# Mutating a nanobody against gacQ

## Starting design

The starting design is a 126-residue nanobody modelled against the Rho GTPase-activating protein gacQ from Dictyostelium discoideum. All structures and binding effects here are computed, not measured.

Target: GSLPFLFEEELPTILVQTIDYLQLFGLQTPGIFRENGSLASIQSYRSLYDNDKPVNFPPHEAHVVASLLKAYLRELKVPLCTFEHYDMFIACESIADEKVKVELLKKVIAHLPPFNRKVMKYIFSFLQKVVENSNVNKMTPDALSIVFLPTILRPQANTDLEILQFTVEDSKSTKTLMSSILLNYDEIF

Starting nanobody: EVQLVESGGGLVQPGGSLRLSCAASGFNIEDSYAISWVRRAPGKGEELVARIYPYSGSTYYADSVKGRFTISADISKNTAYLQMNSLRVEDTAVYYCARGYDEIYGDSWGSFFDYWGQGTLVTVSS

This is the structural model for those sequences.
Amino acid sequence: GSLPFLFEEELPTILVQTIDYLQLFGLQTPGIFRENGSLASIQSYRSLYDNDKPVNFPPHEAHVVASLLKAYLRELKVPLCTFEHYDMFIACESIADEKVKVELLKKVIAHLPPFNRKVMKYIFSFLQKVVENSNVNKMTPDALSIVFLPTILRPQANTDLEILQFTVEDSKSTKTLMSSILLNYDEIF
Amino acid sequence: EVQLVESGGGLVQPGGSLRLSCAASGFNIEDSYAISWVRRAPGKGEELVARIYPYSGSTYYADSVKGRFTISADISKNTAYLQMNSLRVEDTAVYYCARGYDEIYGDSWGSFFDYWGQGTLVTVSS
């Protein structure tokens, strides 16, 4: 049967290629998204994508590919969760009632630009598989909150140093956002 | 509550050895956190000495200590160790155990630490 063409044709190539690779070779990799691949390899692949050259990832490059995905998301001029909605995401963290928190998260994500919401849905579908394999890869929602959430959620800042400091401080205060979204994926998306 | 408690510092002669311990509580060191040793010498800034990812055994060493220091972890004791051999006067510092991770920003690495121990003093002198 036919699939909706809109979903597959609108996602960035680097996003699709990195996630496809990681679904095949990354789910059983200990410390995926926490350990980094070779900086030289990451920069080489970034150069290929920047120049619209073909990219083929060999087997056993999971840390490189995971690092590349994170770098892509981090380097977007406007983060996936947007600057406009940052305070609303942070406010969700302070809600004690999980059902109320999830209802608010659903509303905040529904108000994201449609393309951003589509990309979030795609990424979090994949991250569910990472968490499902946490007994081997050691990447729980808490671990992902530290290393992955900052790639998509950050406040507006004037310098790279300010961004880095906000990321460290906010990761301590946003401990449950990742788990709430991941564990309630079907309700939220 | 996350805690890191260092021990094993002391006074030692040049060429000697010490073993530092970092006992962790409030989290399992296997759970995707890097454990690092950072030192501060008098009048100097922080230097990342060594790091281990206990779940994989991956390690990093500063050039200044490579070949002389060995970092290790015992998951069953929730403890990381720094074996320091062939100690030199310039190794004199307060040594801190820290939890964190590395991340790539642009063309370089940044190290991020969310919890620190109290430090243990290592003095190397004749």
């Amino acid at each position: 049967g036919s699939l909706p063409f809109l979903f597959e044709e609108e996602l960035p190539t680097i996003l699709v290629q990195t996630i496809d690779y990681l679904q095949l070779f990354g789910l059983q990799t200990p410390g995926i998204f926490r350990e980094n691949g070779s900086l030289a390899s990451i920069q080489s692949y970034r150069s290929l994508y920047d120049n619209d050259k073909p990219v083929n990832f060999p087997p056993h490059e999971a840390h490189v590919v995971a690092s590349l995905l994170k770098a892509y998301l981090r380097e977007l001029k406007v983060p996936l969760c947007t600057f406009e909605h940052y305070d609303m995401f942070i406010a969700c963290e302070s809600i004690a009632d999980e059902k109320v928190k999830v209802e608010l998260l659903k509303k905040v994500i529904a108000h994201l630009p449609p393309f951003n919401r589509k990309v979030m849905k795609y990424i979090f579908s994949f991250l569910q598989k990472v968490v499902e394999n946490s007994n081997v890869n050691k990447m729980t929602p808490d671990a992902l909150s530290i290393v992955f959430l900052p790639t998509i959620l950050r406040p507006q800042a004037n310098t790279d140093l300010e961004i880095l400091q906000f990321t460290v401080e906010d990761s301590k205060s946003t401990k449950t956002l990742m788990s709430s979204i991941l564990l309630n994926y079907d309700e939220i998306f | 509550e996350v805690q890191l408690v260092e021990s094993g510092g002391g006074l030692v002669q040049p060429g000697g050895s010490l073993r530092l311990s970092c006992a962790a509580s409030g989290f399992n060191i296997e759970d995707s956190y890097a454990i690092s040793w950072v030192r501060r010498a008098p009048g100097k800034g922080e230097e990342l000495v060594a790091r281990i990812y206990p779940y994989s055994g991956s390690t990093y060493y500063a050039d200044s200590v490579k070949g002389r220091f060995t970092i290790s972890a015992d998951i069953s004791k929730n403890t990381a160790y720094l074996q320091m051999n062939s100690l030199r006067v310039e190794d004199t510092a307060v040594y801190y155990c820290a939890r964190g991770y590395d991340e790539i920003y642009g063309d370089s690495w940044g190290s991020f630490f969310d919890y620190w121990g109290q430090g243990t003093l290592v003095t190397v002198s004749s």

Numbering runs sequentially along each chain, not by an antibody scheme. Residues belong to the binder unless marked as the target's.

CDR1 and CDR2 sit against target loop residues R34, E35 and K138. In CDR3, E103 forms salt bridges with target K70 and R74, I104 rests on target N36 and L39, and Y105 and F112 reach target L164. This design is the first lead, and mutations are always made on the current lead.

## Design 1: Y53H/D102T

Y53 lies against target R34 and E35, and the D102 backbone hydrogen-bonds to target N36. Adding Y53H/D102T should make binding weaker, so the lead stays. No reliable pose emerges. A smaller ring or a branched threonine may fit poorly, but their effects cannot be separated.

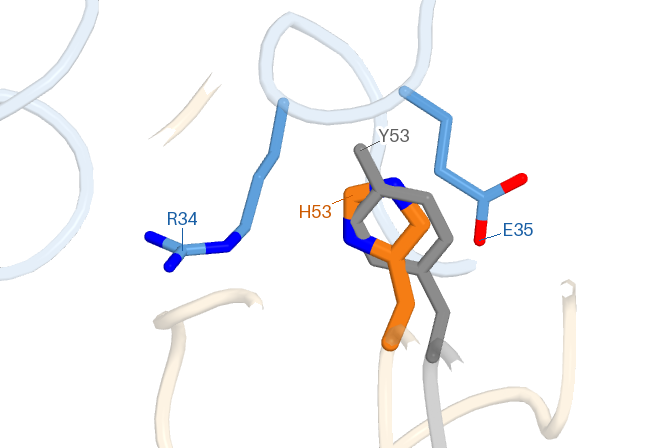
Y53H beside target R34 and E35, with the old side chain gray, the new one orange and target residues blue. Only one of the repeated predictions is pictured each time, with dashes for its possible hydrogen bonds; the text counts only contacts that most of the models share.

## Design 2: S36H/S58Y/W109V

S36 has no stable target contact, S58 hydrogen-bonds to target E35, and W109 rests on target N36. This combination is predicted to impair binding and is dropped. The binder cannot be placed with confidence, perhaps because tyrosine is too bulky beside target E35.

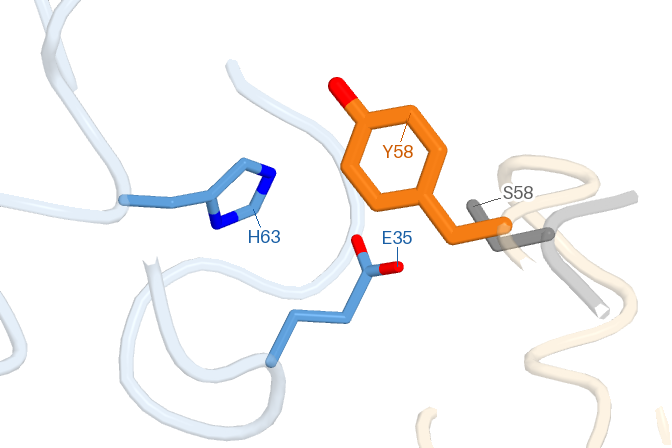
S58Y with target E35 and H63.

## Design 3: S36H/D102N/W109V

S36H and W109V return, now with a mutation at D102, which like W109 contacts target N36. Under S36H/D102N/W109V, predicted affinity goes up, and this becomes the current lead. N102 keeps the backbone bond, while H36 and V109 make no lasting contact, so the contacts leave the gain unexplained. The comparison casts suspicion on S58Y in design 2.

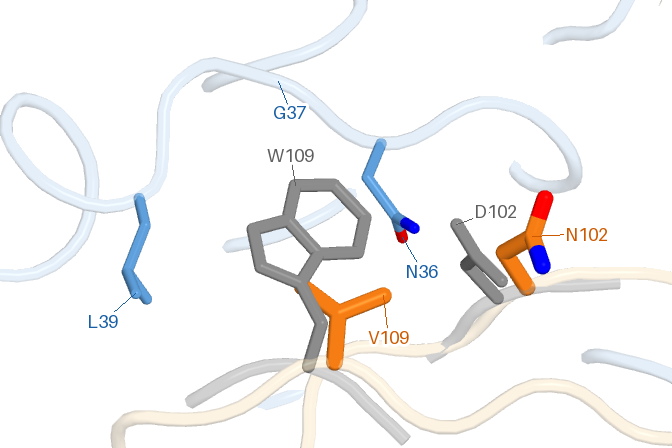
D102N and W109V with target N36, G37 and L39.

## Design 4: Y33E/Y55H

Y33 touches target R34 and I146. Y55 covers target P30, G31, E35 and K138 and hydrogen-bonds to that glutamate. The computed effect of Y33E/Y55H on binding is negative, and both tyrosines stay. E33 gains a salt bridge to target R34, and H55 bonds to target R34 and E35. However, target K138 loses both its packing against position 55 and its salt bridge with E30. The new polar bonds may not repay the lost aromatic surface.

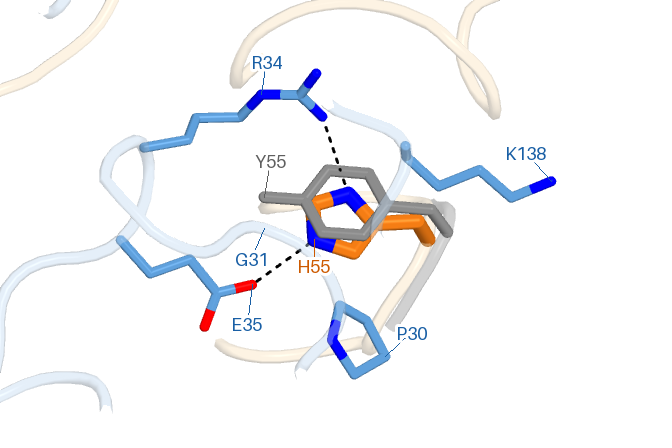
Y55H among target P30, G31, R34, E35 and K138.

## Design 5: D31S/N102D

D31 has no steady partner on the target, and the N102 backbone bonds to target N36. With D31S/N102D, the binder is expected to bind slightly more readily and becomes the current lead. S31 is also free, the restored D102 keeps the backbone bond, and E30 loses its salt bridge to target K138. None of this accounts for the small gain.

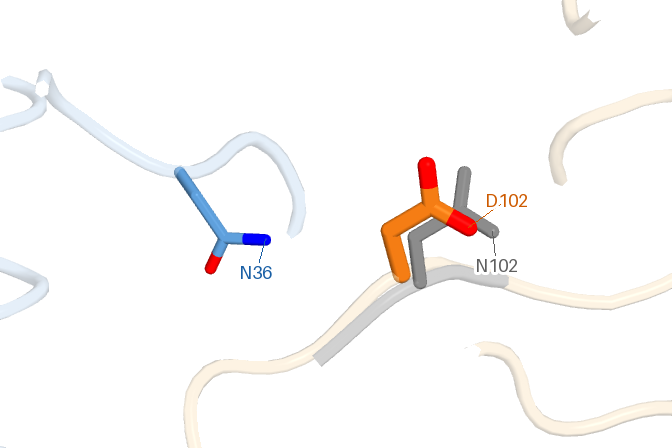
N102D beside target N36.

## Design 6: Y55K/E103N/I104D/G106F

Y55 covers the target loop around E35, and E103 pairs with target K70 and R74. I104 rests on target N36 and L39, and the G106 backbone bonds to target Q43. Adding these four mutations should make binding far weaker, and none is kept. The model finds no dependable pose. Lost salt bridges, a charge beside target L39 and bulk replacing glycine are all plausible causes.

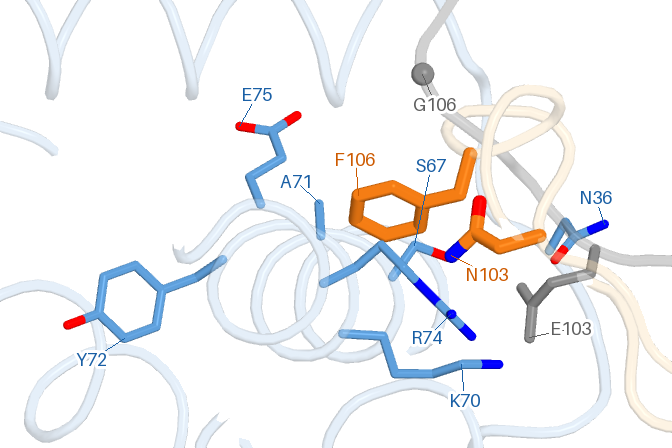
G106F and E103N with target residues including N36, K70 and R74.

## Design 7: S58D/D107Y/F112W

S58 now only grazes target E35, D107 hydrogen-bonds to target Q43, and F112 lies on target L164. This set is predicted to impair binding severely, so the lead stands. The pose is uncertain. D58 may repel target E35, and the larger rings may crowd CDR3.

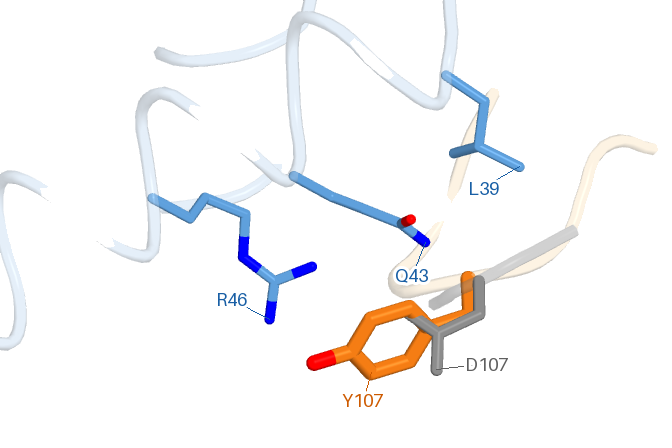
D107Y with target L39, Q43 and R46.

## Design 8: S31D/I104L

S31 makes no regular target contact. I104 touches target N36 and L39, and its backbone bonds to target R74. Under S31D/I104L, modelled affinity goes down slightly, and the pair is dropped. D31 stays free and L104 keeps the same partners. Isoleucine's shape may fit better, though the contacts show no difference.

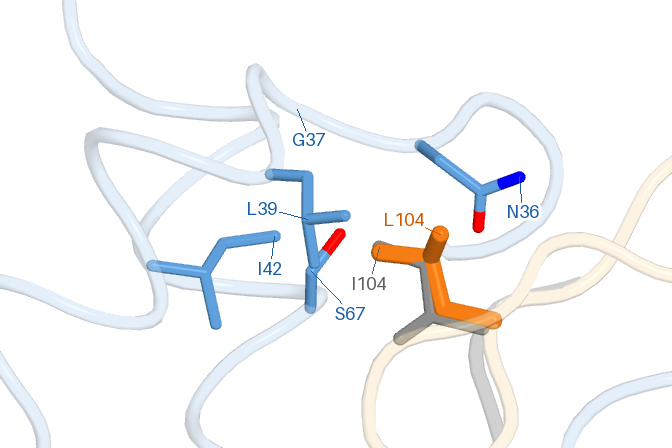
I104L with target residues including N36, L39 and I42.

## Design 9: S31D/Y60R

Neither S31 nor Y60 touches the target consistently. The predicted effect of S31D/Y60R is slightly negative, leaving the lead unchanged. Neither replacement finds a partner, so the contacts offer no explanation.

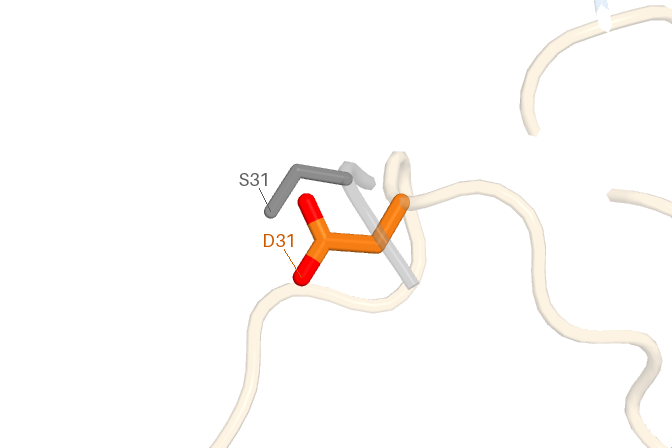
S31D, with no target residue near enough to draw.

## Design 10: S31D/G110Y/F112L/Y115H

Of these four residues, only F112 has a stable contact, with target L164. Carrying S31D/G110Y/F112L/Y115H, the binder is expected to bind more readily and becomes the current lead. Y110, L112 and Y105 now gather on target L164, while D31 and H115 remain free. Y105 gains a hydrogen bond to target T167. S32 gains one to target R34, as Y53 loses its bond to that residue's backbone. Better burial of the target leucine is a likely reason, although no single mutation can take the credit.

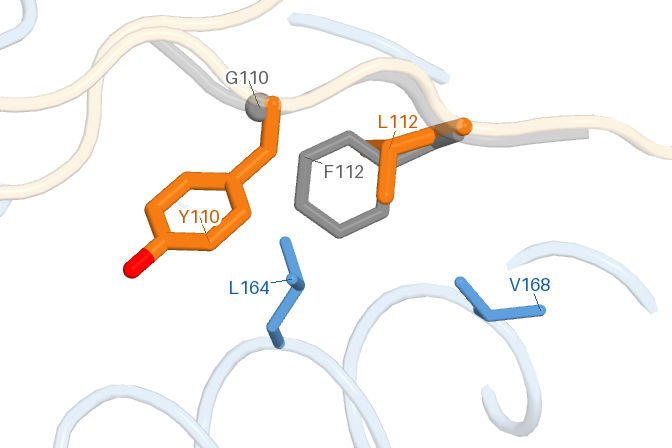
F112L and G110Y with target L164 and V168.

## Design 11: D102N/V109T

The D102 backbone bonds to target N36, and V109 has no firm contact. Adding D102N/V109T should make binding weaker, so the lead stays. N102 keeps the bond and T109 is free. Elsewhere, S58 gains a bond to target E35, but S32 and Y105 lose their new hydrogen bonds and E103 stops packing against target R74. The cost may be indirect, through loop positioning.

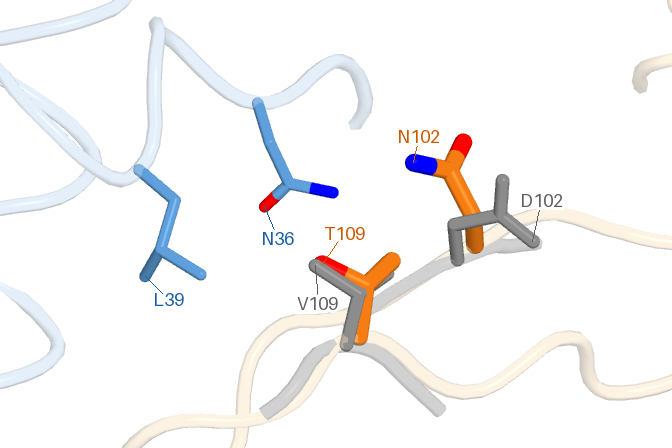
D102N and V109T with target N36 and L39.

## Design 12: Y105W

Y105 lies against target R74 and L164 and hydrogen-bonds to target T167. Y105W slightly impairs predicted binding and is not kept. Tryptophan additionally reaches target D160 and I163 but loses the hydrogen bond, and S32, Y53 and E103 each give up some contact. The tyrosine hydroxyl may matter more here than extra ring surface.

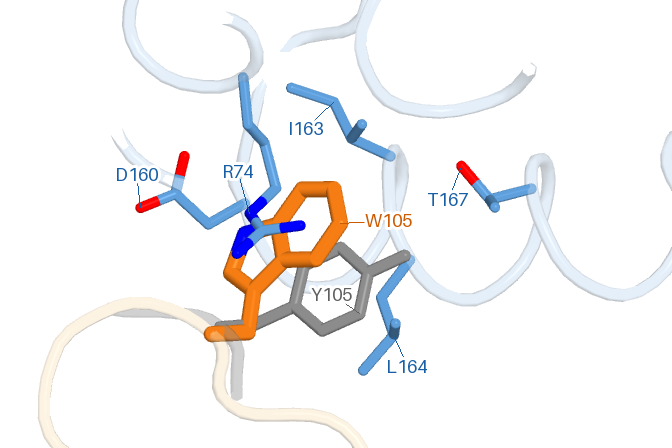
Y105W among target R74, D160, I163, L164 and T167.

## Design 13: S32T/V109T

S32 touches and hydrogen-bonds to target R34 and K138, while V109 is free. Under S32T/V109T, computed affinity holds about steady, and the lead is retained. T32 keeps the bonds to target R34 and reaches target M139, but loses the bond to the target K138 backbone. T109 just brushes target L39. Gains and losses appear to cancel, which hints that D102N was the costlier mutation in design 11.

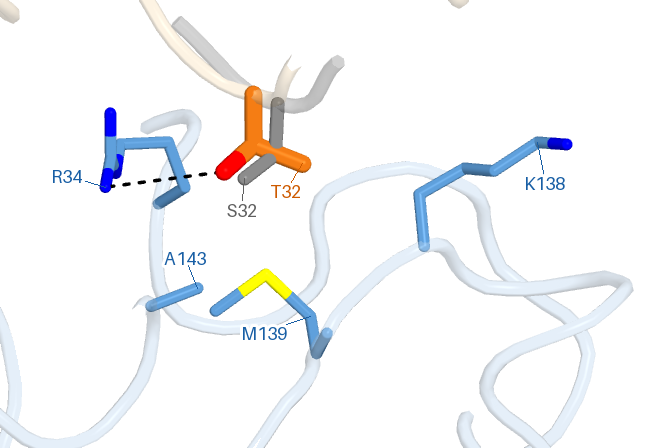
S32T with target R34, K138, M139 and A143.

## Design 14: L112I

L112 rests on target L164. The modelled effect of L112I on binding is roughly neutral, and leucine stays. I112 also reaches target V168, and Y53 and S58 gain hydrogen bonds. S32 loses its hold on target K138 and a bond to target R34, possibly offsetting those gains.

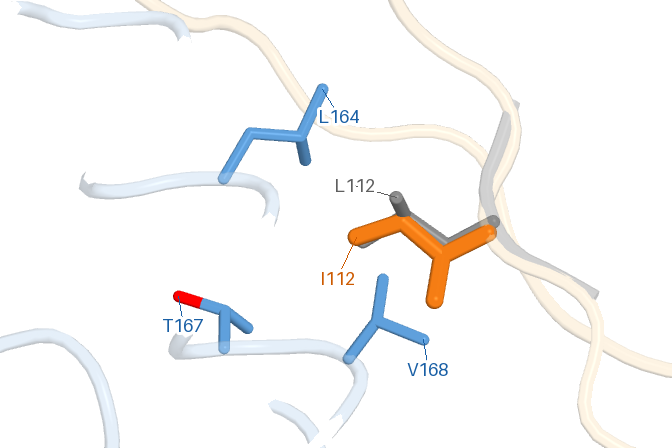
L112I with target L164, T167 and V168.

## Final design

Design 10 is the best overall, differing from the start by S36H/W109V/G110Y/F112L/Y115H. It is predicted to bind far better than the starting design, with moderate confidence in the modelled interface.

Final nanobody: EVQLVESGGGLVQPGGSLRLSCAASGFNIEDSYAIHWVRRAPGKGEELVARIYPYSGSTYYADSVKGRFTISADISKNTAYLQMNSLRVEDTAVYYCARGYDEIYGDSVYSLFDHWGQGTLVTVSS

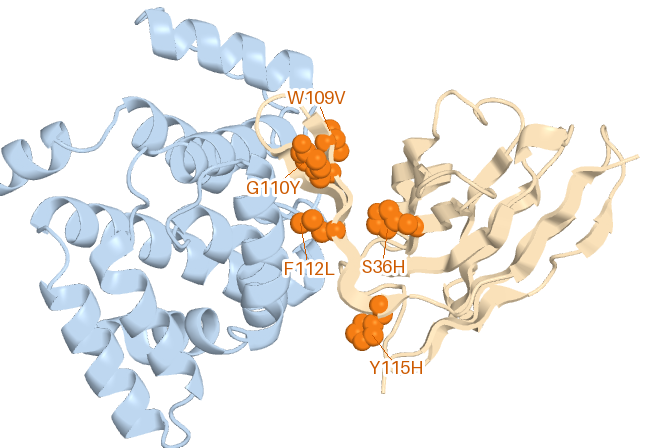
The final complex, with the target pale blue, the binder pale orange and side chains that differ from the start as orange spheres.

## What this target wants

Around target R34 and E35, the predictions favor tyrosines at binder positions 33, 53 and 55, with small hydroxyl side chains at 32, 56 and 58. In CDR3, every lead keeps Y101 on target I146 and V147, acidic E103 against target K70 and R74, hydrophobic I104 on target L39, and G106 and D107 near target Q43. Aspartate seems preferable at 102, though it was never tested alone.

At target L164, the predictions favor a hydrophobic cluster: tyrosines at 105 and 110, with leucine or isoleucine at 112. Tryptophan is unnecessary at 109 and slightly unfavorable at 105.

They disfavor designs that replace the tyrosines at 33, 53 or 55, put bulk or negative charge at 58, or change the chemistry of 103, 104, 106 and 107. These warnings come from combined mutations, so each position's share remains uncertain.